# A minibinder for a bacterial DUF3168 domain-containing protein

The binder covers a β-sheet face of this bacterial DUF3168 domain-containing protein, along with the loops beside it. The surface mixes aromatic and aliphatic side chains with polar and acidic ones. The 63-residue binder lays its first helix across it, while its second and third helices reach the loops.

Target: MIGKVIYGRLSAEPTVIAIVGQKIYPDLTPQDVQYPFCVYTIVNSLPVDYKDGQSNLEEVQFQIDCYTQNYDTTQELANNIRNSLDRFVGSVNGVEVQTIKYMSSDSQVYNPTLNVYWMSIDFMARMKR

Starting binder: NNSRKRRRLIRMLQLLLLYFDVFKGDSDDFMDSFYDFMRDQGYPDFTEEEEEELKELLEELQQ

Folding the sequences together gives this model.
Amino acid sequence: MIGKVIYGRLSAEPTVIAIVGQKIYPDLTPQDVQYPFCVYTIVNSLPVDYKDGQSNLEEVQFQIDCYTQNYDTTQELANNIRNSLDRFVGSVNGVEVQTIKYMSSDSQVYNPTLNVYWMSIDFMARMKR
Amino acid sequence: NNSRKRRRLIRMLQLLLLYFDVFKGDSDDFMDSFYDFMRDQGYPDFTEEEEEELKELLEELQQ
């Protein structure tokens, strides 16, 4: 499951935990969460089949949302997440990752009602079951 | 598809959680205020299922 990879890599990355600590959540934060934090979400998951037969590979699209109250901090966090995950190959928490590719980032948005700078980062992972 | 609908719902629930922390009006006015906030975020229409999920979360938060 790619969630174990996302959490495992980000929670072990000093540049990420210096900003958000352990506040790296799947799907939805708990109530009363304090900025800064990250949320990760599975967007799509499809098996990979070769013409000659089936494989044990999956392609998983996932998104990481960064929420902080500072413009520069949100940019730093997004860059640090990208550097931690892009082109990663290896095994994390029993999950074998063939590759993770950075796909895109949305432009950073300031939400004045929430007083938050929000940025989303999209990735694609290919992994073995 | 189902994955897009699920992601949309999750984002709406996340926005409700964050908005609940900053809302300062009467609790009776919360949902109307939240719907106005969501309209400003580009979510002008909700399905009946989405409204039910949002109201259910609000009830949990008010406990």

All structures and binding outcomes here are computer predictions, not measurements. Each candidate is made from, and compared with, the incumbent, the best design so far.

## Along the first helix

The sequence containing arginine 7 to lysine, leucine 17 to valine and aspartate 21 to asparagine is predicted to bind about as tightly as the start. Lys7 adds a salt bridge to target Asp122, and Asn21 replaces a like-charge encounter with target Asp32 with a hydrogen bond to target Gln31's backbone. However, binder Arg11 loses target Gln63 and Asp65 while gaining Asp106, so the changes may cancel. The start remains the incumbent.

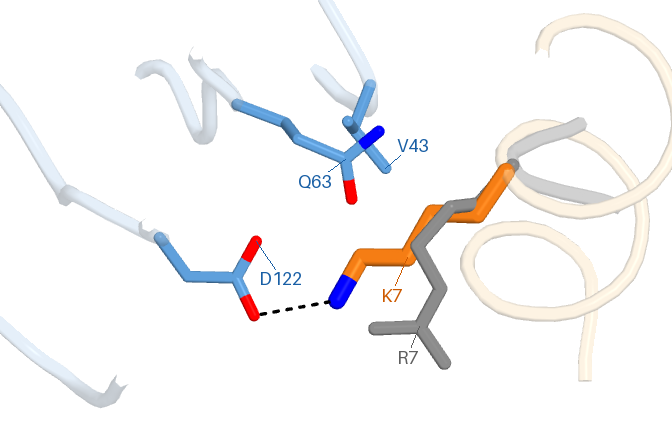
Arginine 7 to lysine near target Val43, Gln63 and Asp122, with the old side chain gray, the new one orange and target residues blue. In every panel, a dashed line is a polar contact in that particular model; the text counts only contacts that most of the models share.

If arginine 7 to asparagine, glutamine 14 to phenylalanine and phenylalanine 37 to histidine are tested together, they should come out far behind the incumbent. No reliable binding arrangement emerges. The swaps disturb packing on target Val43, Thr113 and Leu114, and remove the amide that hydrogen-bonds to target Thr29.

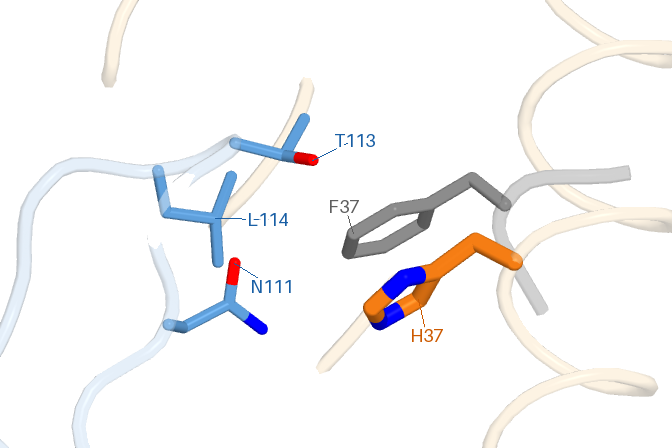
Phenylalanine 37 to histidine, overlaid on the earlier pose beside target Asn111, Thr113 and Leu114.

Introducing glutamine 14 to phenylalanine and leucine 15 to valine is expected to lower binding sharply. The binder sits differently, with Phe14 making no lasting contact. Gln14 bonds to both the backbone and side chain of target Thr29, which a phenyl ring cannot do, so an anchor has probably gone.

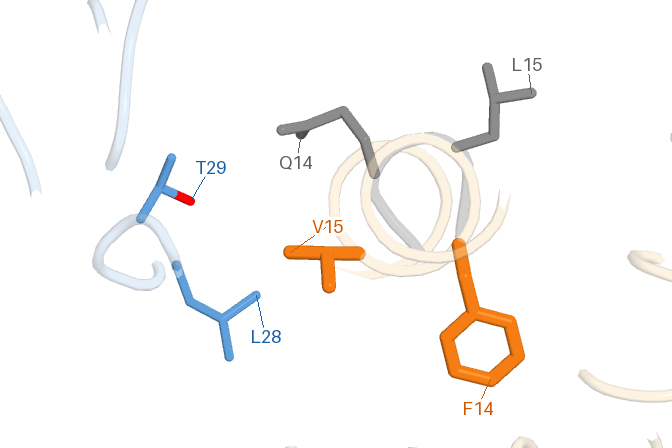
Glutamine 14 to phenylalanine and leucine 15 to valine, with target Leu28 and Thr29.

For serine 3 to threonine, leucine 15 to asparagine, leucine 18 to aspartate and phenylalanine 20 to leucine, the predicted consequence is a large loss. The complex has no dependable geometry. Binder Leu18 normally nestles among target Tyr35, Phe37, Tyr67 and Leu114, where burying a charge is probably costly.

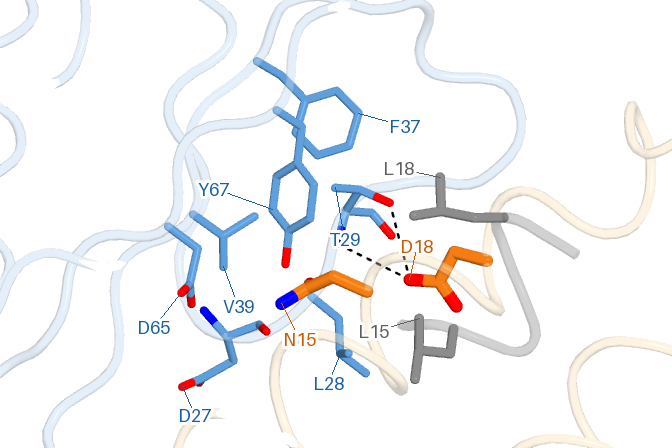
Leucine 18 to aspartate and leucine 15 to asparagine, with target residues including Phe37 and Tyr67.

The paired swaps leucine 15 to phenylalanine and leucine 16 to phenylalanine greatly reduce predicted affinity. Leu15 only grazes target Leu114 and Trp118, and Leu16 has no regular partner. With no trustworthy new pose, the contacts leave this unexplained.

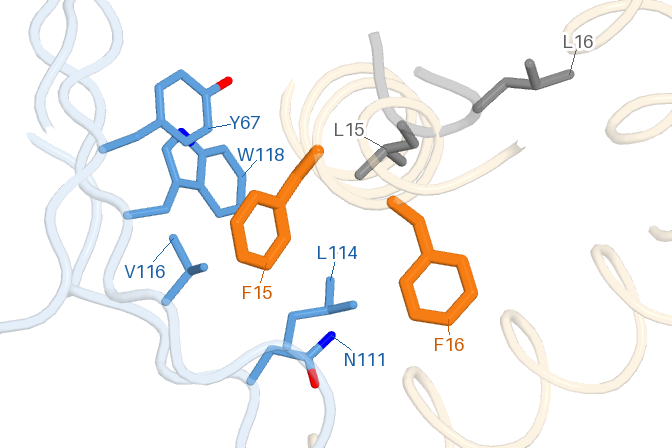
Leucine 15 and leucine 16 to phenylalanine, with target Tyr67, Leu114 and Trp118.

The sequence containing arginine 6 to threonine, leucine 15 to methionine and phenylalanine 37 to tyrosine is modelled as binding far more loosely. Its placement is uncertain. Threonine cannot replace Arg6's salt bridge to target Asp27, and tyrosine adds a hydroxyl to a ring that packs on target Leu114, but no swap is isolated.

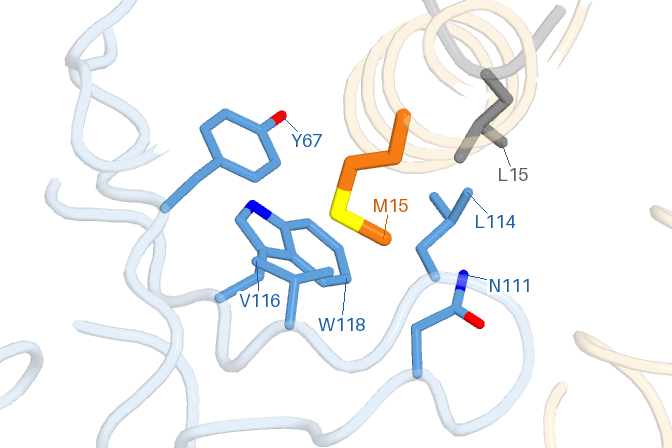
Leucine 15 to methionine near target Tyr67, Leu114 and Trp118.

If asparagine 1 to serine, serine 3 to valine, leucine 15 to methionine and leucine 17 to valine are tested, the candidate should come out ahead. Val3 rests on target Val43 and Asn44, and flexible Met15 reaches target Tyr67 and Leu114, where the old residues made only glancing contacts. Ser1 stays clear, and Val17 loosens on target Leu28. The added nonpolar packing plausibly helps, and Met15 evidently need not be harmful. This becomes the incumbent.

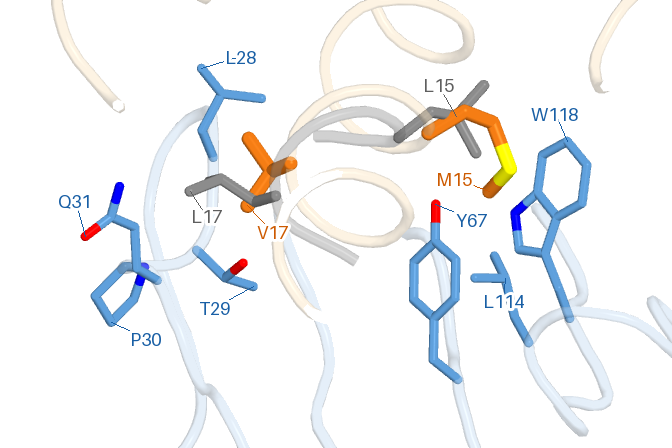
Leucine 17 to valine and leucine 15 to methionine, with target Leu28, Tyr67, Leu114 and Trp118.

## The loops around target Thr29 and Leu114

Introducing tyrosine 19 to phenylalanine and proline 44 to threonine is predicted to raise binding. Phe19 only brushes target Leu114, binder Thr44 lies away from the interface, and Met15 loses target Tyr67, so the contacts do not explain the gain. Both swaps carry forward.

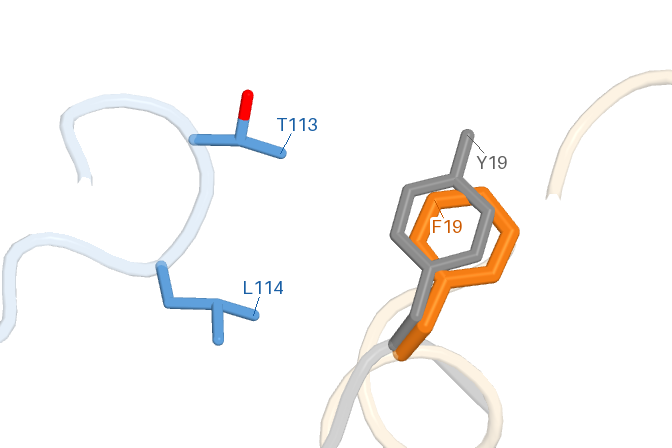
Tyrosine 19 to phenylalanine beside target Thr113 and Leu114.

With glutamine 14 to histidine, valine 17 to glycine and valine 22 to leucine, the computed result is a large loss. His14 bonds to target Asp27's backbone, Thr41 and Asp65, but abandons Thr29. Gly17 makes no steady contact and may weaken the helix, while Leu22 adds target Thr113. New hydrogen bonds apparently need not compensate for the original ones.

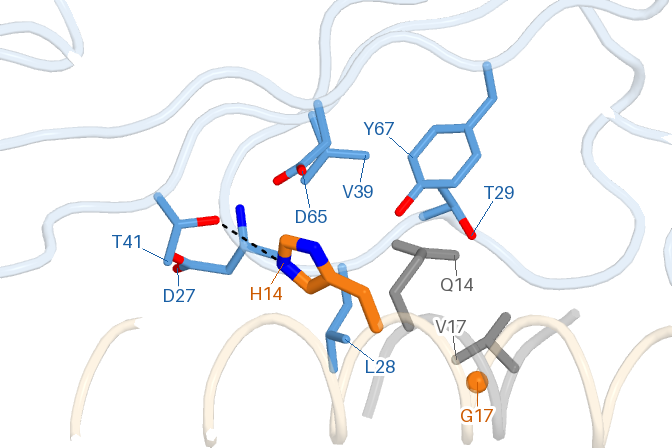
Glutamine 14 to histidine and valine 17 to glycine, with target Asp27, Thr29, Thr41 and Asp65.

## The strand carrying target Val43

The combination of arginine 6 to histidine, arginine 7 to alanine and phenylalanine 20 to histidine reduces predicted affinity. In the incumbent, Arg6 bonds to target Ile42's backbone and lies against Val43, and His6 does neither. Ala7 keeps target Val43 but loses the Asp122 salt bridge, and His20 only skims target Gln31.

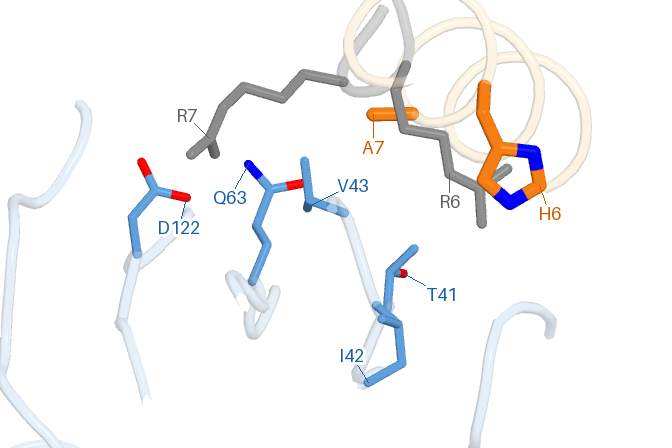
Arginine 7 to alanine and arginine 6 to histidine, with target Ile42, Val43 and Asp122.

The sequence containing arginine 6 to methionine, arginine 7 to methionine, valine 22 to isoleucine and leucine 61 to arginine is expected to bind more loosely. The methionines keep some contact with target Val43 but lose the bonds to Ile42 and Asp122, suggesting that length alone is insufficient. Ile22 adds target Thr113, and binder Arg61 trades target Gln31 for the backbone of Thr29.

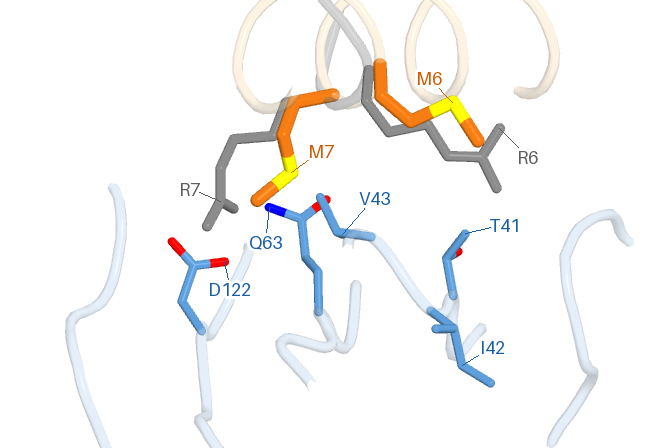
Arginine 7 and arginine 6 to methionine, with target Ile42, Val43 and Asp122.

## The sheet and the edge at target Gln31

If arginine 6 to alanine, arginine 7 to serine, leucine 13 to phenylalanine and aspartate 21 to leucine are tested, they should finish far behind. No convincing complex forms in the model. Both arginines' polar contacts are sacrificed, and leucine's side chain cannot reproduce Asp21's hydrogen bond to target Asp32's backbone.

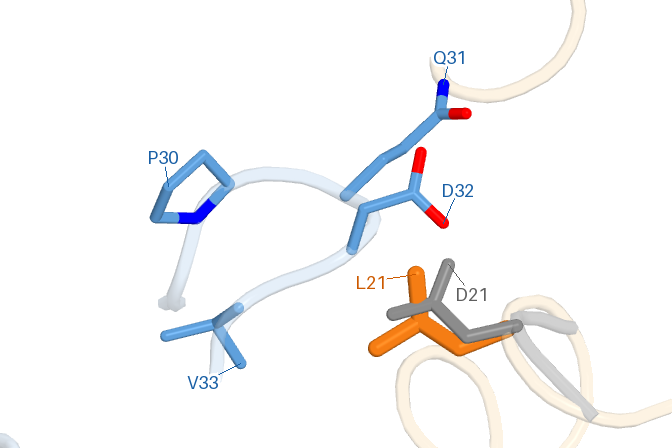
Aspartate 21 to leucine, overlaid on the earlier pose beside target Gln31 and Asp32.

Introducing asparagine 2 to tyrosine, arginine 7 to lysine and arginine 11 to leucine is expected to raise binding. Tyr2 makes a new contact with target Asn44. Lys7 keeps target Val43 and Asp122 and adds a hydrogen bond to Gln63. Leu11 gives up a salt bridge to target Asp106 but stays against Trp118, a natural partner for a nonpolar side chain. Lys7 also appears in the earlier neutral candidate, so credit belongs to the set, which becomes the incumbent.

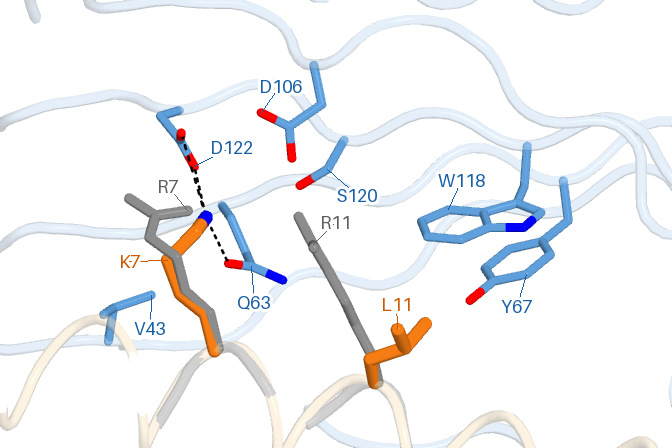
Arginine 7 to lysine and arginine 11 to leucine, with target Gln63, Asp106, Trp118 and Asp122.

For tyrosine 2 to phenylalanine, arginine 6 to glutamine and isoleucine 10 to methionine, the predicted effect is a loss. Phe2 slackens on target Asn44, and Gln6 loses the bond to target Ile42. Met10 keeps target Thr41 but exchanges Gln63 for Asp27. The helix's start seems less firmly held.

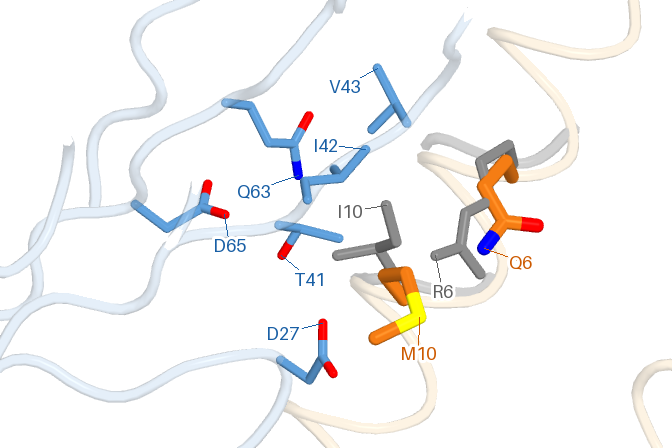
Isoleucine 10 to methionine and arginine 6 to glutamine, with target Asp27, Thr41, Ile42 and Gln63.

Swapping tyrosine 2 to phenylalanine, arginine 6 to lysine, phenylalanine 20 to alanine and aspartate 21 to glutamate reduces computed affinity. Phe2 keeps target Asn44, but Lys6 misses target Ile42's backbone, suggesting that charge alone cannot replace arginine. Ala20 loses target Gln31. Glu21 adds a bond to target Val33's backbone yet still faces acidic Asp32.

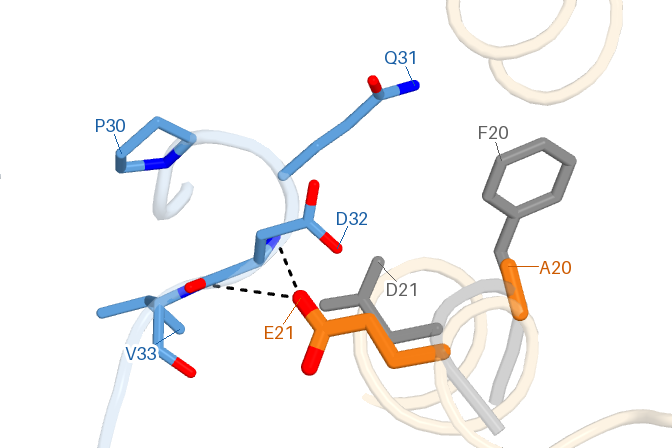
Aspartate 21 to glutamate and phenylalanine 20 to alanine, with target Gln31, Asp32 and Val33.

The sequence containing leucine 11 to tryptophan, phenylalanine 20 to glutamate, phenylalanine 37 to histidine and leucine 57 to methionine is predicted to bind far more loosely. Trp11 keeps target Trp118, while Glu20 and His37 hydrogen-bond to target Gln31 and Asn111, respectively. But His37 and binder Leu18 both lose target Leu114, and Met57 leaves target Leu28. The lost nonpolar packing probably outweighs the new bonds.

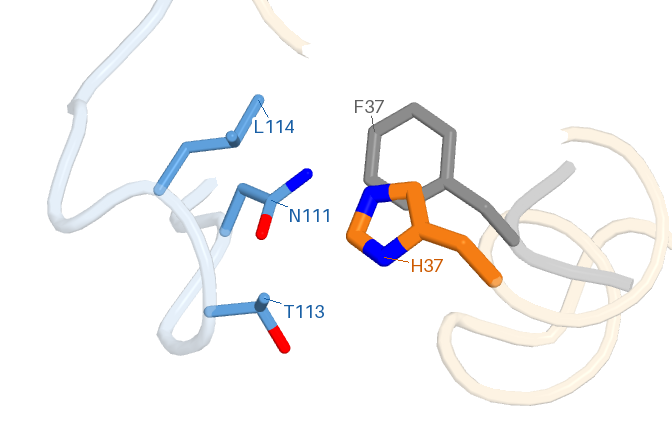
Phenylalanine 37 to histidine beside target Asn111, Thr113 and Leu114.

## What the surface favors

The best design carries Ser1, Tyr2, Val3, Lys7, Leu11, Met15, Val17, Phe19 and Thr44. Its predicted binding is far better than the start's, with a confidently modelled interface.

Best design: SYVRKRKRLILMLQMLVLFFDVFKGDSDDFMDSFYDFMRDQGYTDFTEEEEEELKELLEELQQ

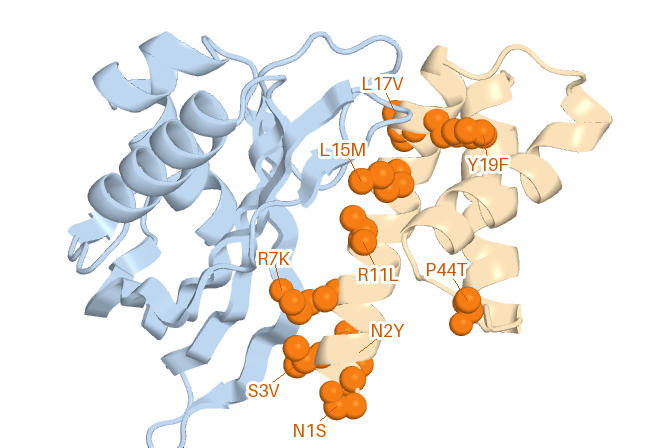
The final complex, with the target pale blue, the binder pale orange and changed side chains as orange spheres.

The predictions favor a first helix with specific polar anchors: Arg6 for target Ile42's backbone, lysine or arginine at 7 for target Asp122, and Gln14 for target Thr29. Around these they favor packing, with binder Tyr2, Val3 and Ile10 on the sheet, Leu11 and Met15 on target Trp118, and Phe20 on target Gln31. Binder Leu18, Val22 and Phe37 supply nonpolar cover for target Leu114.

Because swaps come in groups, these preferences remain inferences. The predictions argue against replacing binder Arg6 or Gln14, removing the charge at 7, putting a charge at 18, or trading the phenylalanines at 20 and 37 for smaller or more polar side chains.